Scientist: The target is adenosylcobinamide kinase from Desulfomicrobiaceae: MVELILGGAASGKSRFAVERLLSFPHPVFLATGKAHDLGFREQIEAHRRERPEHLPVVECGVHLAAALRSLQGTSVLVESLDFWAFAALDAGVWSAESAALMDVVENWRQGRLLMVSQEMGLSPLVMDAGARRLARALGGLHQKLAAVCQHVYLVVAGLPQTLK

The starting design is a nanobody: QVQLVESGGRLVQTGGSLRLSCAASGDTSGIDAMGWFRQAPGKEREFVAAIKREYGFTYYADSVAGRFTISRDNAKNTVALQMNSLKPEDTAIYYCAAGKLILRLDQADYWGQGTQVTVSS

Structure prediction before any mutation:
Amino acid sequence: MVELILGGAASGKSRFAVERLLSFPHPVFLATGKAHDLGFREQIEAHRRERPEHLPVVECGVHLAAALRSLQGTSVLVESLDFWAFAALDAGVWSAESAALMDVVENWRQGRLLMVSQEMGLSPLVMDAGARRLARALGGLHQKLAAVCQHVYLVVAGLPQTLK
Amino acid sequence: QVQLVESGGRLVQTGGSLRLSCAASGDTSGIDAMGWFRQAPGKEREFVAAIKREYGFTYYADSVAGRFTISRDNAKNTVALQMNSLKPEDTAIYYCAAGKLILRLDQADYWGQGTQVTVSS
């Protein structure tokens, strides 16, 4: 079961995604960057008191697809596609890594895969060329993912809306 | 058969540092991950850290991220756990583990004998 969770900056999308992750067996947090902000730590810590096992945290850099292949059969939360896309574009490996991600998602057979991403297409002023390139790359990827995901959510003001 | 031997456990003061080592011997061809679990008095054994052969992916329990660093010496089939900023709650027997994926107890195929780490206040 594969899910896409979209939202703007400070939308509450990450909180919603972590709450969903922790409802499934064998949760793993896959960070595409450094996901060590205070809010996530407090939320994870609160759930740890209810569940004595520690939540594994993985940092994958640009190798998101390879990290996901090693985690089949677990419940994985990817936080976040937008940071990963930025890193992959900067490293010049976007085409290869995005194609590899689509292959993993289309063949995800066991466990849950939750992917958090920033919805950038509703921002009215994208002045930087790098930010425009990222927004186009993410927008294209989001459309491909939404076509194959079983569930797509948009989180606005802390409220999840079901798109699919 | 794979044998795992831990070393480096000892008594240290709060805020101190300690380096654990684990050497793997035998037929290691089926091992994709090596790492550490720990068991504190009166608690269940819990995941600490793991490192994969492929890409060197590192996995950490949220409670140790930023304080502990796992590393691998492929030439010697050893993994090391550098533990910094130690706290009394890090007191436990630390077990080396190996397998294809070792994020949970039931995924580890091989276990070491354990090494005691004690952090005094």

How does it sit?

Colleague: Everything here, structures and binding effects alike, is a computed estimate that experiments would need to confirm. Numbering is sequential along each chain, without an antibody scheme.

The nanobody's Y60 pairs backbones with V57 on a target strand. From CDR2, Y55 and F57 lie against the target's H63 and A66, while Y59 rests on target V58 and hydrogen bonds to target S70. Framework F47 and CDR3's L103 cover target P56, and CDR3's R104 meets target H26. Framework residues also surround target H54, among them D62, which forms a salt bridge with target R48.

Scientist: Would L103Q be preferred over this baseline for engaging the target?

Colleague: No, the baseline is predicted to bind far better. L103 lies against the target's P56, and with glutamine the design has no reliable pose. A polar amide is probably a poor partner for that nonpolar ring.

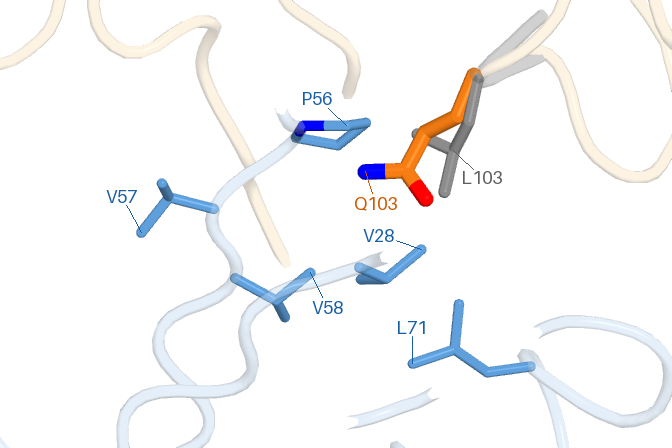
L103Q laid onto the baseline's pose near target V28, P56 and L71, with the old side chain gray, the new one orange and target residues blue. Only one of the repeated predictions is pictured each time, with dashes for its possible hydrogen bonds; the description keeps to bonds found in a majority of the models.

Scientist: Is L101P predicted to improve on the baseline?

Colleague: No, it is a large step backward. L101, in CDR3, only grazes the target's S70 and L71, yet proline leaves the placement uncertain. So light a contact hardly explains that; leucine may help shape the loop.

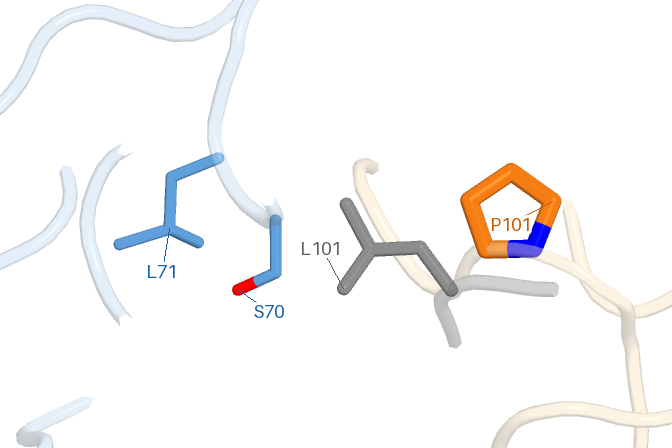
L101P laid onto the baseline's pose beside target S70 and L71.

Scientist: Does F57A improve recognition of the target?

Colleague: No, predicted recognition worsens sharply. The F57 ring lies across the target's C60, H63, A66 and A67. Alanine's methyl group probably cannot cover that patch, and no convincing pose emerges.

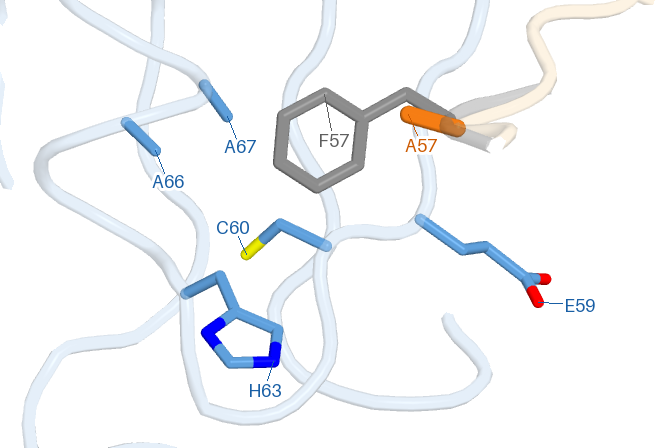
F57A laid onto the baseline's pose near target C60, H63, A66 and A67.

Scientist: Would L103Y be preferred over the baseline?

Colleague: No, the baseline is expected to bind much better. Tyrosine can stack against proline, but here leucine's contact with target P56 gives way to an uncertain pose. The site may suit a compact, branched hydrocarbon better than a long ring with a polar tip.

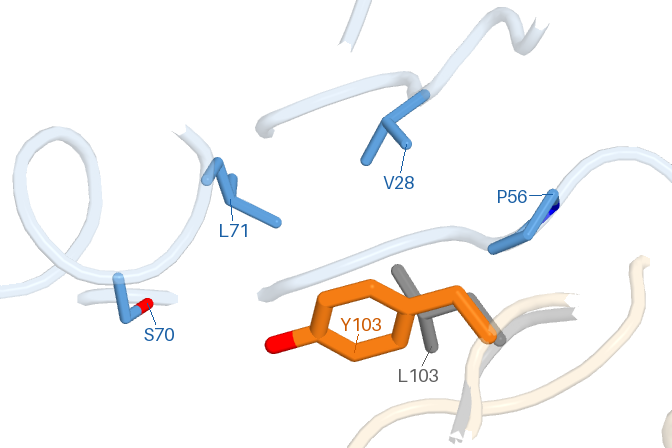
L103Y laid onto the baseline's pose near target V28, P56 and L71.

Scientist: Is Y55I+F57E an improvement?

Colleague: No, it is a major predicted setback. Both aromatic rings against target H63 and A66 disappear, and the design finds no dependable placement. Glutamate may be costly on that largely nonpolar patch, but neither substitution can be blamed individually.

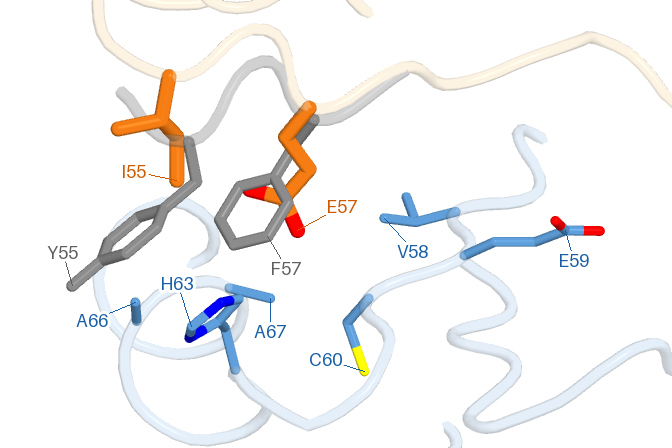
Y55I+F57E laid onto the baseline's pose near target C60, H63, A66 and A67.

Scientist: Does R104K give better recognition?

Colleague: No, modelled recognition is far worse. R104 both lies against and hydrogen bonds to the target's H26. Lysine keeps the positive charge but yields no trustworthy pose, suggesting that arginine's flat guanidinium group, with its spread of hydrogen bond donors, matters beyond charge.

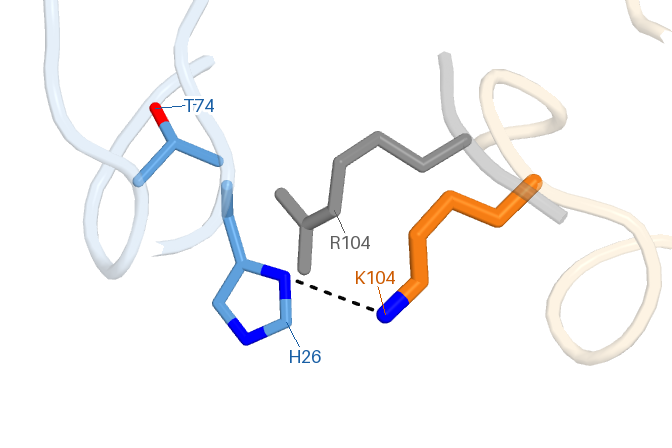
R104K beside target H26 and T74.

Scientist: Would L101I+L103A engage the target better?

Colleague: No, the prediction strongly favors the baseline, and the variant's placement is unclear. Isoleucine moves a branch closer to the backbone opposite target S70 and L71, while alanine removes most of the side chain covering target P56. Either or both could be responsible.

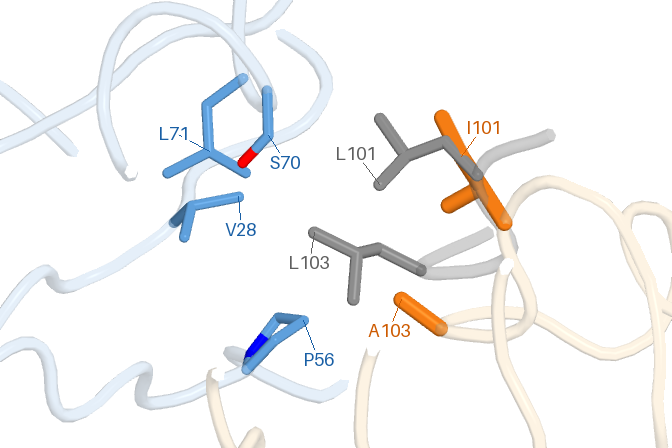
L101I+L103A near target V28, P56, S70 and L71.

Scientist: Is L101A an improvement on the baseline?

Colleague: No, it is predicted to be a long step backward. Leucine's glancing contact with target S70 and L71 again gives way to an unreliable pose. Alanine lacks proline's backbone restrictions, so the leucine side chain itself seems to matter, perhaps by supporting CDR3.

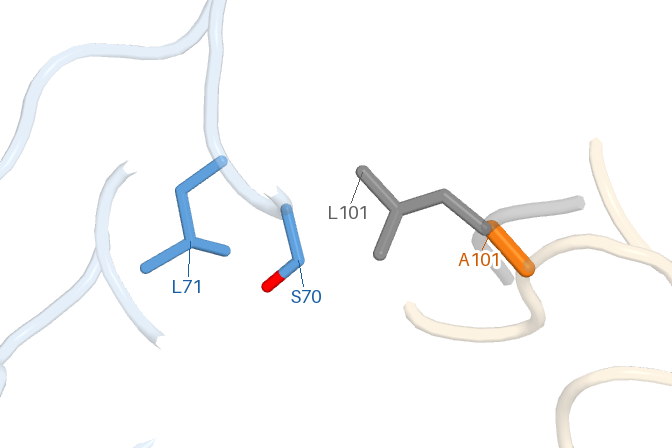
L101A beside target S70 and L71.

Scientist: Does K52D+Y55W improve recognition?

Colleague: Yes, predicted recognition improves, and this design becomes the baseline. In CDR2, K52 brushes target S70, whereas D52 makes no lasting target contact. W55 keeps tyrosine's contacts with target H63 and A66, possibly covering them better with its broader ring. The nanobody's D62 also gains a hydrogen bond to the backbone of target L55. The substitutions come together, so neither gets sole credit.

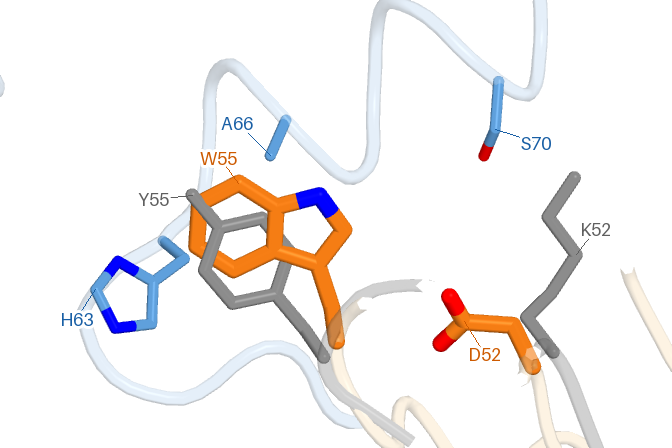
K52D+Y55W near target H63, A66 and S70.

Scientist: Would T58A be preferred over that baseline?

Colleague: Yes, it is predicted to bind better and is carried forward. T58, in CDR2, has a backbone hydrogen bond with target E59, while A58 only skims target V57, V58 and E59. However, the nanobody's Y59 gains packing against target L71. The smaller side chain may let this stretch settle differently, though the contacts don't fully explain the gain.

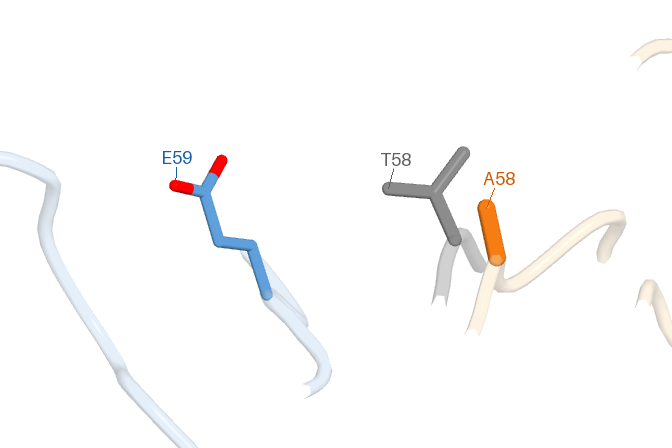
T58A beside target E59.

Scientist: Is L103R an improvement on the updated baseline?

Colleague: No, it is a large computed step backward, with no clear pose. A long, charged side chain replaces the leucine against target P56. As with glutamine and tyrosine, the likely problem is a mismatch in shape and polarity.

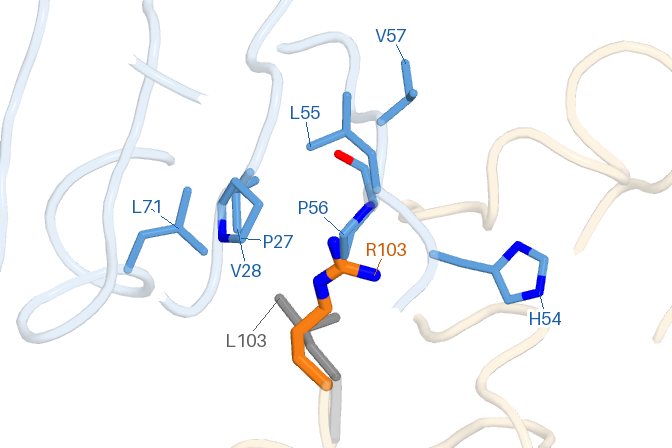
L103R laid onto the baseline's pose near target V28, P56 and L71.

Scientist: Does Y59K improve recognition?

Colleague: No, recognition is predicted to fall steeply. Y59 now rests on the target's V58 and L71, and lysine leaves the design without a credible placement. Bringing a charge up to those hydrocarbon side chains is probably unfavorable.

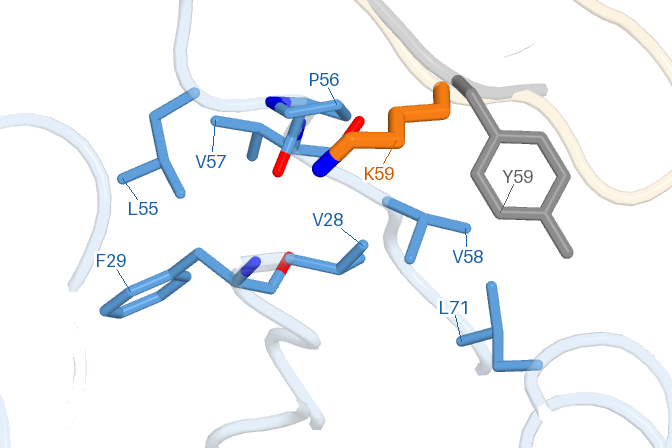
Y59K laid onto the baseline's pose near target P56, V58 and L71.

Scientist: Would Y59S be preferred over the baseline?

Colleague: Yes, it is expected to bind better and becomes the baseline. Serine keeps the contact with target V58 and gives up target L71. Elsewhere in the nanobody, A58 forms the backbone hydrogen bond with target E59, L103 reaches target V28, and D62 packs against target L55, although it loses a backbone hydrogen bond involving target R41. So the ring is dispensable. A small, neutral residue may let the surfaces fit together in a way that long, charged lysine does not.

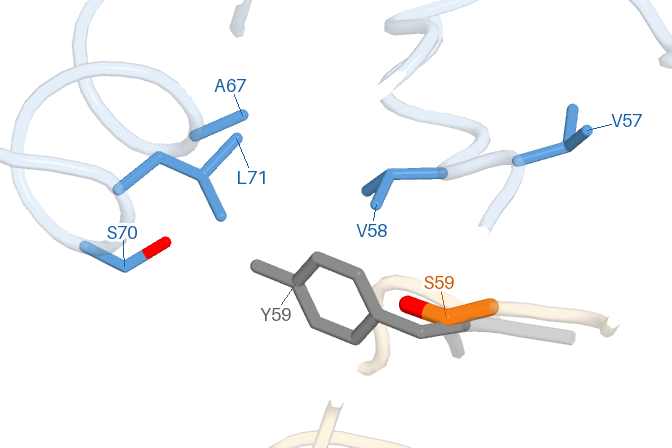
Y59S near target V58, S70 and L71.

Scientist: Is F57Y an improvement on that?

Colleague: No, it is a severe predicted setback. Only a hydroxyl is added to the ring lying on target C60, H63, A66 and A67, yet the pose becomes uncertain. The patch may offer that group neither room nor a hydrogen bond partner.

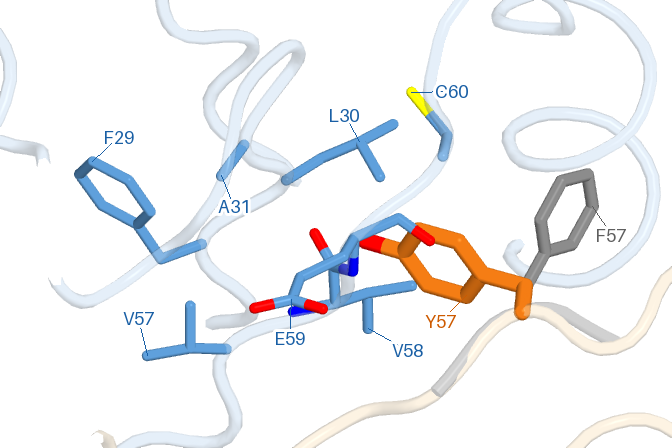
F57Y laid onto the baseline's pose near target V58, E59 and C60.

Scientist: Does F57E+R104S give better recognition?

Colleague: No, computed recognition is much worse, and no dependable pose appears. The design gives up both the ring on the patch around target H63 and the arginine against target H26. Each position is sensitive on its own, but the shares of these particular substitutions cannot be separated.

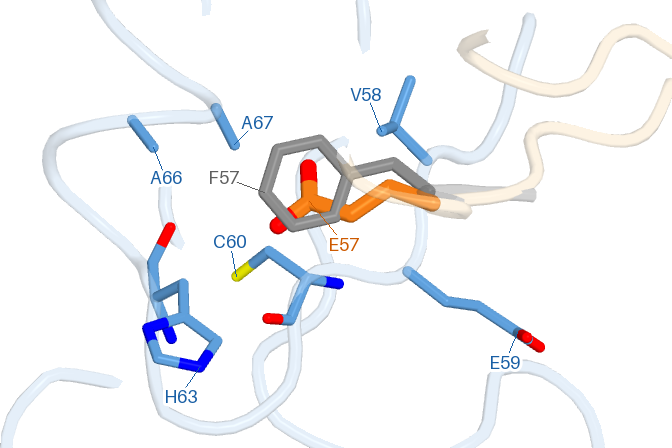
F57E from F57E+R104S, laid onto the baseline's pose near target C60, H63, A66 and A67.

Scientist: Would L101F be preferred over the baseline?

Colleague: No, the baseline is predicted to bind better. Phenylalanine packs against target S70 and L71, which leucine only grazes, so extra contact does not guarantee improvement. The contacts don't explain the loss. Taken with alanine and proline, it suggests that leucine's size and shape suit the loop.

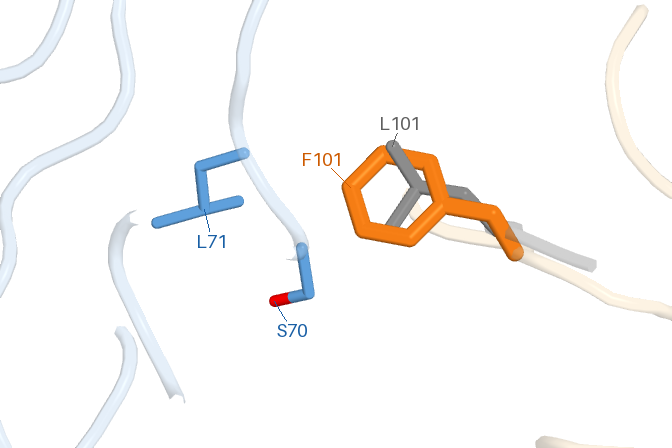
L101F beside target S70 and L71.

Scientist: Which design is best overall?

Colleague: The one carrying K52D+Y55W+T58A+Y59S. It is predicted to bind far better than the starting design, with moderate confidence in the modelled interface.

Its sequence is: QVQLVESGGRLVQTGGSLRLSCAASGDTSGIDAMGWFRQAPGKEREFVAAIDREWGFASYADSVAGRFTISRDNAKNTVALQMNSLKPEDTAIYYCAAGKLILRLDQADYWGQGTQVTVSS

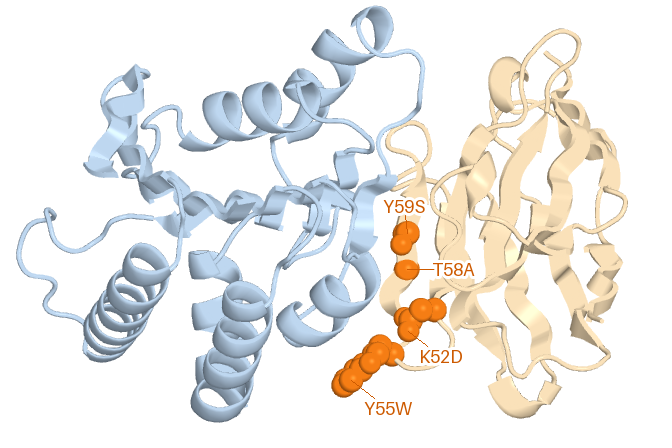
The whole final complex, with the target pale blue, the nanobody pale orange and side chains that differ from the start as orange spheres.

Scientist: What does this target want from a binder?

Colleague: The predictions favor backbone pairing along the target's V57 to E59 strand, made by the nanobody's A58 and Y60, with small side chains at its positions 58 and 59. Beside that, they favor phenylalanine at binder position 57 on the patch around target H63 and A66. Tryptophan at 55 is favored together with aspartate at 52, their separate effects unknown.

In CDR3, they favor leucine at 103 against target V28 and P56, arginine at 104 against target H26, and leucine at 101 despite its light contact. The framework contributes F47 against target P56, E46, A61, D62 and S63 around target H54, and D62's salt bridge with target R48, though none of those residues is varied here.

The predictions argue against shrinking F57, putting polar or charged groups at binder position 103, placing lysine at 59, and replacing L101 with alanine, proline or phenylalanine. Even the conservative-looking F57Y and R104K are best avoided, as both carry large predicted losses in binding.